# A nanobody against a Bordetella trematum monooxygenase

Target monooxygenase: MIYEHTQIWVQAGQQQAFEAAARQGLETVIARSKGYIAHELIHDVHDPCHYLLRIEWQTLENHLVDFRQSPAFPQWRAFISDFFQQPPQTAHYCPLTAA

Starting nanobody (both chains numbered sequentially): EVQLVESGGGLVQPGGSLRLSCAASGRTDIIKLMGWFRQAPGQEREFVALILLSNGITDYSDSAKGRFTISRDNAKNTVYLQMNSLKPEDTGVYFCAAITRDRPNKFYWGQGTQVTVSS

Folding the sequences together gives this model.
């Protein structure tokens, strides 16, 4: 299992619209992707325009190859990229122990 | 309601360059995203590059980063793919694609243009 942590910065005043669009994209695109396990979208307590999107994938390749190289990736970006203040930043983690 | 026409494909030697064009027509006012995919024989279509028409944000596949550039001409409803340092692995049919605001889960596809990289 791999954790994707994607940091997203959203234009001021666009938070509610971003959250609605992200929910739709997460449910209709991300959650239907090969190797998807779960997700959580949360915001920074000190910056309401800053979000962390956590996605759990069965493998790193499920994100970086199966999703990123497929038509699903531009579909996902079409839901959310209008809201970006700056490019998102993504990192991947593995758990220290199997959960 | 949206039609896409690619051009600029051809035969080029390894290390060469090509510039693909995609002209959009029809309901171009509702296009949200345009992009490029490619398909080698026996393979699925693979994402290459995208551009958001509202803010110009772009993104690329790992294989395209640093070699390919997507750009747009809003006055002509046209996007381009500048392909530099071409490799034999880049050979395939390149398809222009669009997503509209009213149907975010549907792609409109062009007919494709052949790119062949060989000596």

The structures and binding effects described here, however plausible, are computed rather than measured.

## CDR1 and CDR2

For the design with leucine 33 to phenylalanine and asparagine 55 to histidine, predicted binding strength shrinks sharply. In the starting binder, Leu33 in CDR1 rests against target Pro74 and Ala78, and Asn55 in CDR2 hydrogen-bonds to the backbone of target Ser81. The variant has no reliable placement, so crowding by either new ring is only a guess.

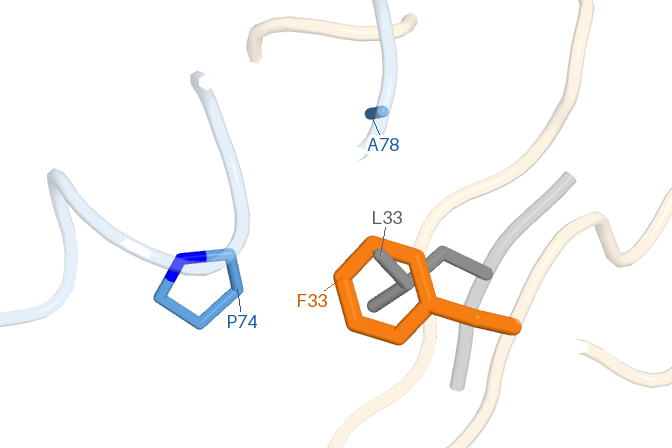
Leucine 33 to phenylalanine near target Pro74 and Ala78, with the old side chain gray, the new one orange and target residues blue. In every panel, a dashed line is a polar contact in that particular model; a bond that most other predictions lack is treated as absent in the text.

## CDR3 and target Gln75

With asparagine 105 to aspartate and phenylalanine 107 to tryptophan, both in CDR3, the model gives severely impaired binding. Trp107 keeps the phenylalanine's contacts with target Pro71, Pro74 and Gln75, but Asp105 loses a backbone hydrogen bond to Gln75. That loss may contribute, though the mutations are not tested separately.

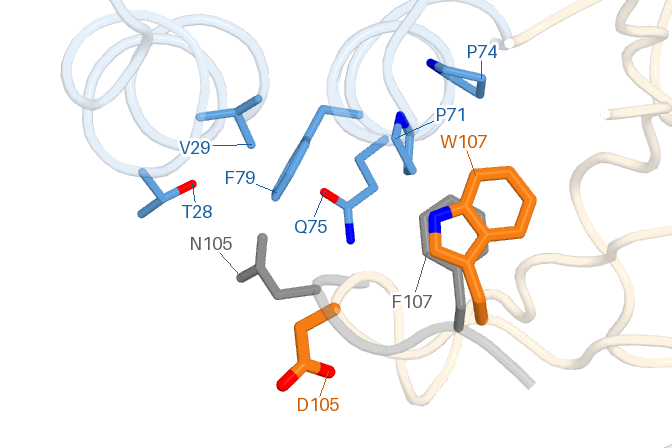
Phenylalanine 107 to tryptophan and asparagine 105 to aspartate, with target Pro71, Pro74, Gln75 and Phe79.

## The target surface from Arg68 to Phe84

In this binder, isoleucine 57 to threonine with aspartate 59 to isoleucine, both in CDR2, greatly reduces predicted binding. The incumbent, meaning the best design so far, sets Ile57 against target Phe84, while its Asp59 touches target Phe73 and forms salt bridges with Arg68 and Arg77. No dependable pose emerges, plausibly because isoleucine cannot balance those positive charges.

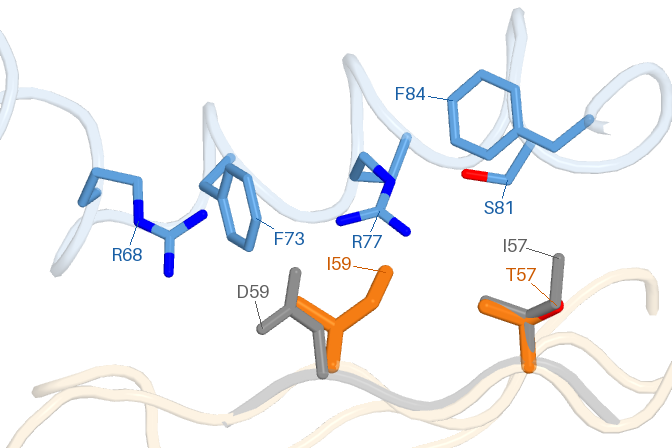
Aspartate 59 to isoleucine and isoleucine 57 to threonine, laid onto the earlier pose, with target Arg68, Phe73, Arg77 and Phe84.

The predicted effect of leucine 52 to asparagine with isoleucine 99 to valine is favorable. In CDR2, Leu52 merely lies against target Ser81, whereas Asn52 hydrogen-bonds to both Ser81 and Asp82. An amide probably suits this polar patch better than a hydrocarbon. In CDR3, Val99 only grazes target Ala78, where isoleucine packs against Gln75 and Ala78. Both mutations enter the incumbent.

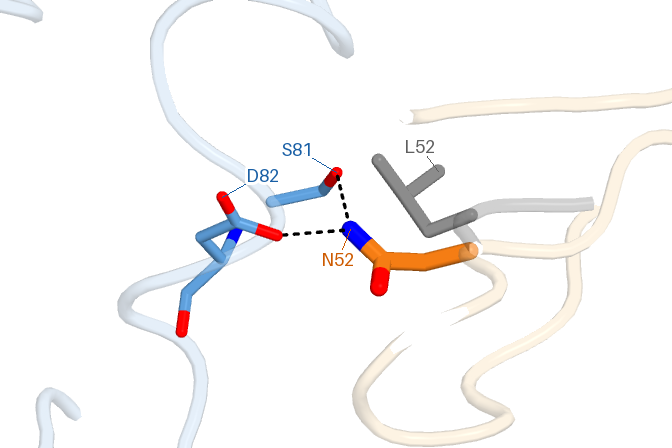
Leucine 52 to asparagine, with target Ser81 and Asp82.

For lysine 32 to valine with isoleucine 57 to tyrosine, the computed affinity improves. In CDR1, Val32 still touches target Ala78 but gives up the lysine's hydrogen bond to that residue's backbone and its salt bridge with Asp82. Tyr57 keeps target Phe84, trades Gln86 and Pro87 for Arg77 and Ser81, and hydrogen-bonds to Arg77. Its combination of ring and hydroxyl may outweigh the losses. Both mutations are carried forward.

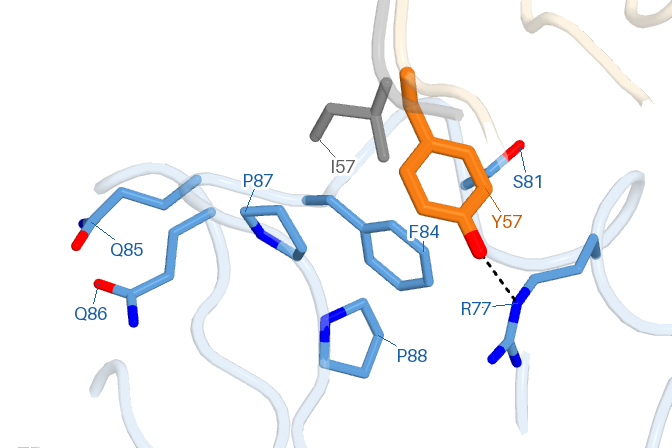
Isoleucine 57 to tyrosine, with target Arg77, Ser81, Phe84, Gln86 and Pro87.

With leucine 33 to aspartate and tyrosine 57 to histidine, modelled binding strength falls steeply. Asp33 gains a salt bridge with target Arg77 and a hydrogen bond to Ser81, but abandons leucine's packing on Pro74, Arg77 and Ala78. His57 retains target Phe84 and a backbone hydrogen bond to Arg77, yet no longer packs against Arg77 or Ser81. New polar bonds apparently do not repay the lost packing, perhaps because burying a charge means stripping away its water.

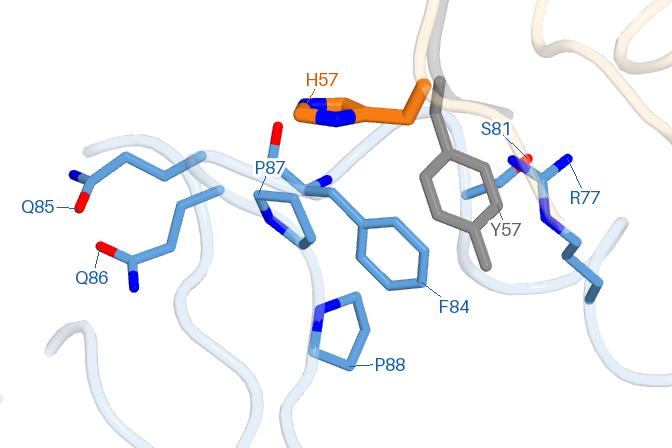
Tyrosine 57 to histidine, with target Arg77, Ser81, Phe84 and Pro87.

The model reports much weaker binding for valine 32 to isoleucine with tyrosine 57 to arginine. Ile32 has no lasting contact with the target, and Arg57 exchanges the tyrosine's contacts for a salt bridge with target Asp82. The nanobody docks differently, so this bridge is no addition to the incumbent's interface.

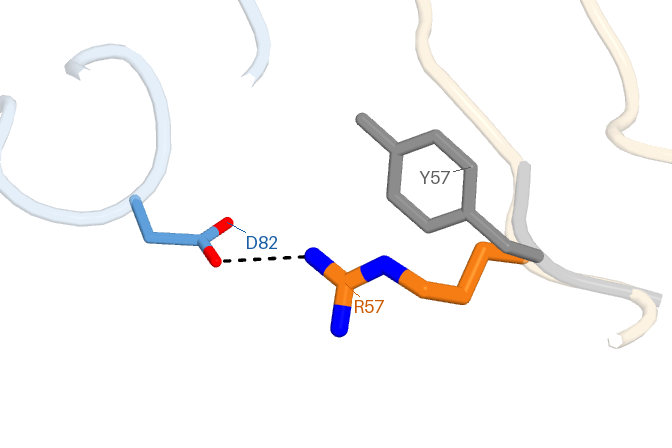
Tyrosine 57 to arginine near target Asp82, with the old binder laid onto the new pose.

Aspartate 59 to tyrosine with arginine 101 to lysine cuts predicted binding heavily. The incumbent's Arg101, in CDR3, only brushes target Asp82, and lysine preserves its charge. Although the variant cannot be placed with confidence, the likelier cause is the removal of Asp59 from target Arg68 and Arg77.

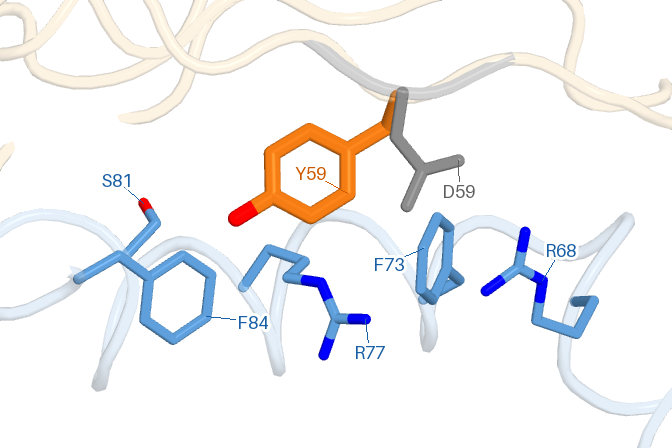
Aspartate 59 to tyrosine, laid onto the earlier pose, with target Arg68, Phe73 and Arg77.

## Around target Pro74, Arg77 and Ala78

The computed effect of leucine 33 to phenylalanine with tyrosine 57 to valine is strongly unfavorable. Both original side chains lean on target Arg77, and no trustworthy pose survives their replacement. Valine cannot supply tyrosine's hydrogen bond, and phenylalanine may fit leucine's space poorly.

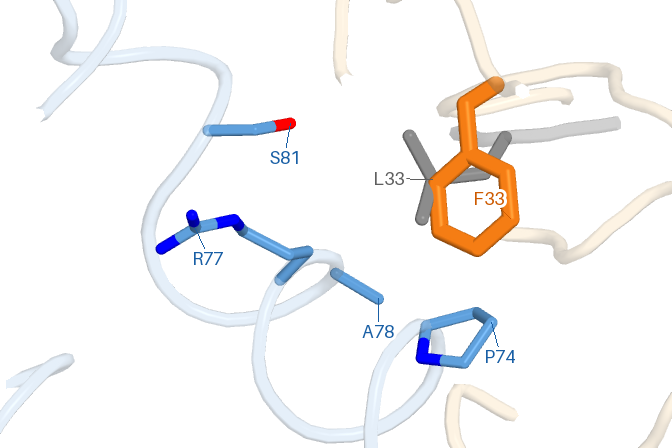
Leucine 33 to phenylalanine, with target Pro74, Arg77, Ala78 and Ser81.

For leucine 33 to isoleucine with valine 99 to alanine, predicted affinity holds about steady. Ile33 keeps target Arg77 and Ala78 but loses Pro74, and Ala99 makes only faint contact with Ala78. Modest changes among small or branched hydrophobic residues seem tolerable here. The incumbent stays.

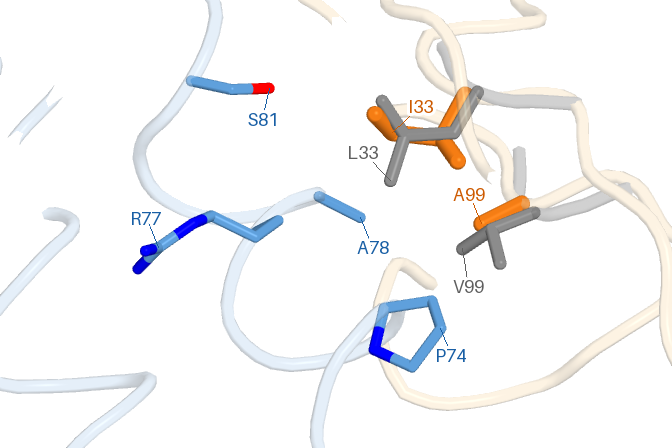
Leucine 33 to isoleucine and valine 99 to alanine, with target Pro74, Arg77 and Ala78.

With leucine 33 to lysine and phenylalanine 107 to glutamate, the expected strength of binding shrinks drastically. The variant has no credible pose. Both mutations put charges where hydrophobic side chains cover the surface around target Pro74, and Lys33 may also repel target Arg77.

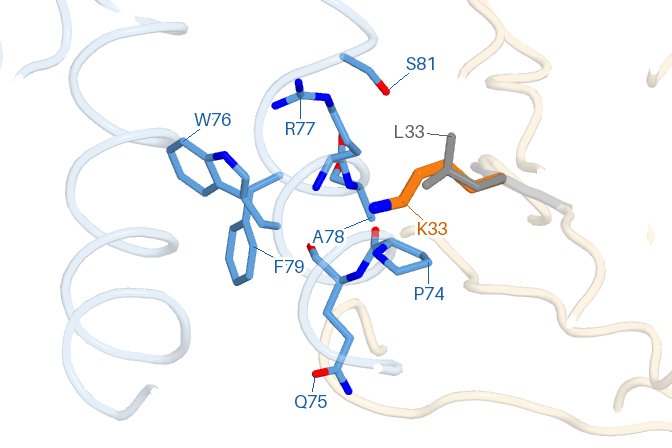
Leucine 33 to lysine, laid onto the earlier pose, with target Pro74, Arg77 and Ala78.

For leucine 33 to methionine with aspartate 59 to threonine, the model gives badly impaired binding. Again the placement is uncertain. Methionine remains hydrophobic, while threonine cannot form the salt bridges to target Arg68 and Arg77, so suspicion falls mainly on position 59.

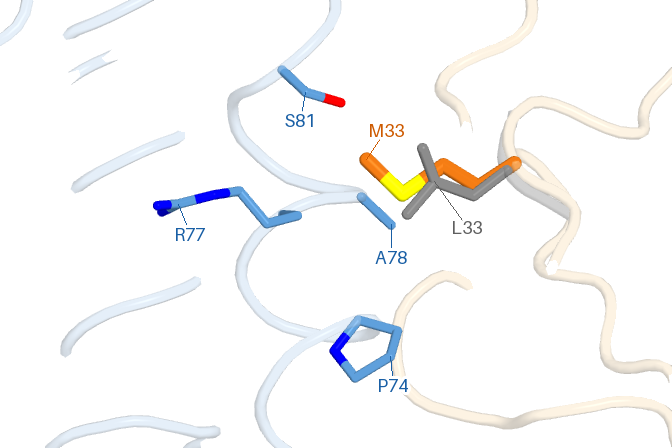
Leucine 33 to methionine, laid onto the earlier pose, with target Pro74, Arg77 and Ala78.

## Around target Ser81, Asp82 and Phe84

In CDR2, asparagine 52 to serine with serine 54 to glycine reduces predicted binding. Ser52 keeps the hydrogen bond to target Ser81 but loses the one to Asp82. Gly54 bonds to Asp82 through its backbone, lacking serine's hydroxyl. Binder Asn55 picks up contacts with Asp82, but these seem not to compensate, and glycine may loosen the loop.

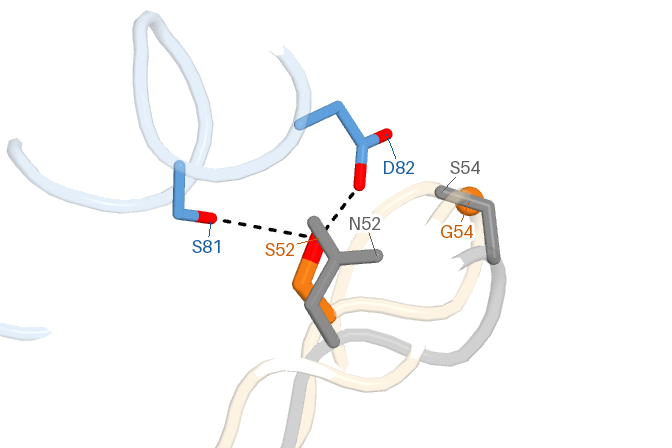
Asparagine 52 to serine and serine 54 to glycine, with target Ser81 and Asp82.

The prediction for tyrosine 57 to threonine with proline 104 to tyrosine is unfavorable. Thr57 scarcely reaches target Ser81 and Phe84 and loses Arg77, suggesting that a hydroxyl on a short side chain is not enough. In CDR3, Tyr104 gives up proline's contact with target Phe79 and only skims Gln75. Binder Asp59 also loses its bridge to target Arg68.

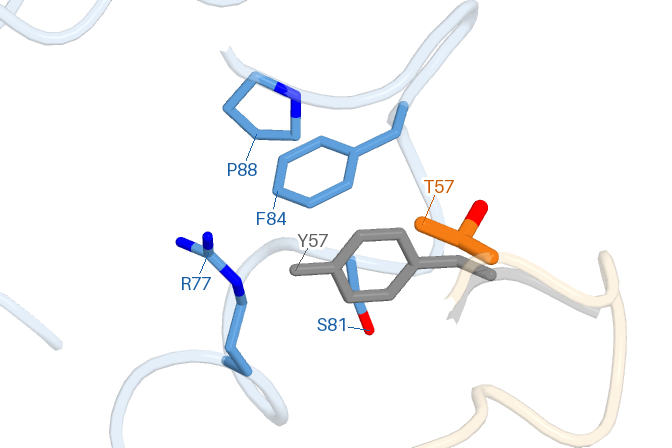
Tyrosine 57 to threonine, with target Arg77, Ser81 and Phe84.

For tyrosine 57 to tryptophan with arginine 101 to alanine, computed affinity declines sharply. Trp57 keeps tyrosine's packing and extends it to target Pro87 and Pro88, but the hydrogen bond to Arg77 disappears. Ala101 loses arginine's slight contact with target Asp82. Either the missing bond or the missing charge could matter, but the contacts do not readily explain so large a drop.

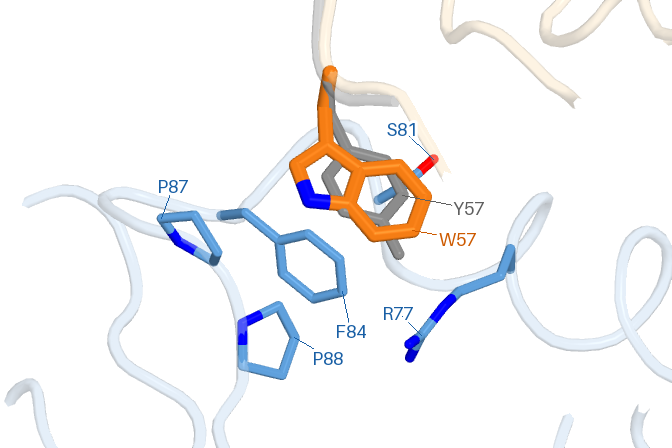
Tyrosine 57 to tryptophan, with target Arg77, Ser81, Phe84, Pro87 and Pro88.

## Target Gln75 to Phe79

With proline 104 to leucine and asparagine 105 to arginine, predicted binding strength grows. Leu104 leaves target Phe79 and hardly touches Gln75. Arg105 preserves the backbone hydrogen bond to target Gln75, adds a bond to the backbone of Ala78, and packs against Ala78 and Phe79. Binder Val99 also gains target Pro74 and Gln75. Arginine's long stem and polar tip plausibly drive the gain, though its effect is not isolated. Both mutations join the incumbent.

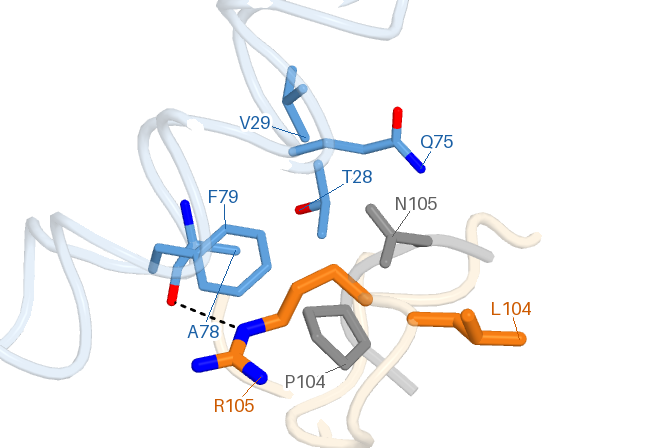
Asparagine 105 to arginine and proline 104 to leucine, with target Gln75, Ala78 and Phe79.

The model gives far poorer binding for leucine 33 to arginine with arginine 105 to valine. No convincing pose is found. Arg33 would bring a like charge beside target Arg77, and valine is probably too short to replace Arg105 along target Ala78 and Phe79.

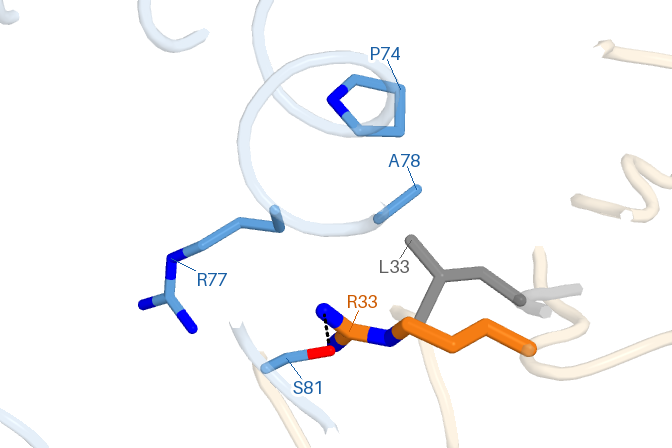
Leucine 33 to arginine, with target Pro74, Arg77, Ala78 and Ser81.

## What the target wants from a binder

The best design carries Val32, Asn52, Tyr57, Val99, Leu104 and Arg105. It is predicted to bind far better than the starting nanobody, with a confidently modelled interface.

Final sequence: EVQLVESGGGLVQPGGSLRLSCAASGRTDIIVLMGWFRQAPGQEREFVALINLSNGYTDYSDSAKGRFTISRDNAKNTVYLQMNSLKPEDTGVYFCAAVTRDRLRKFYWGQGTQVTVSS

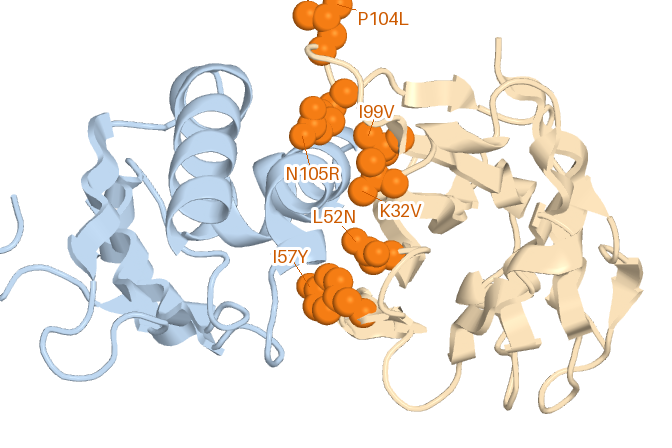
The final complex, with the target pale blue, the binder pale orange and side chains that differ from the start as orange spheres.

The predictions favor a hydrophobic cover over target Pro71, Phe73, Pro74 and Ala78. The binder supplies it with framework Phe37, Phe47 and Trp109, along with Leu50, Phe107, small side chains at 32 and 99, and leucine or isoleucine at 33.

Around that cover, they favor well-placed polar groups: Asp59 for target Arg68 and Arg77, Tyr57 for Arg77 and Phe84, and Asn52, Ser54, Asn55 and Arg101 for Ser81 and Asp82. Binder Arg105 combines packing with hydrogen bonds along target Gln75, Ala78 and Phe79.

They disfavor charge or an aromatic ring at binder position 33, loss of the acid at 59, every tested replacement of Tyr57, and shortening both 52 and 54. Since all mutations come in pairs, these preferences for individual positions remain inferences.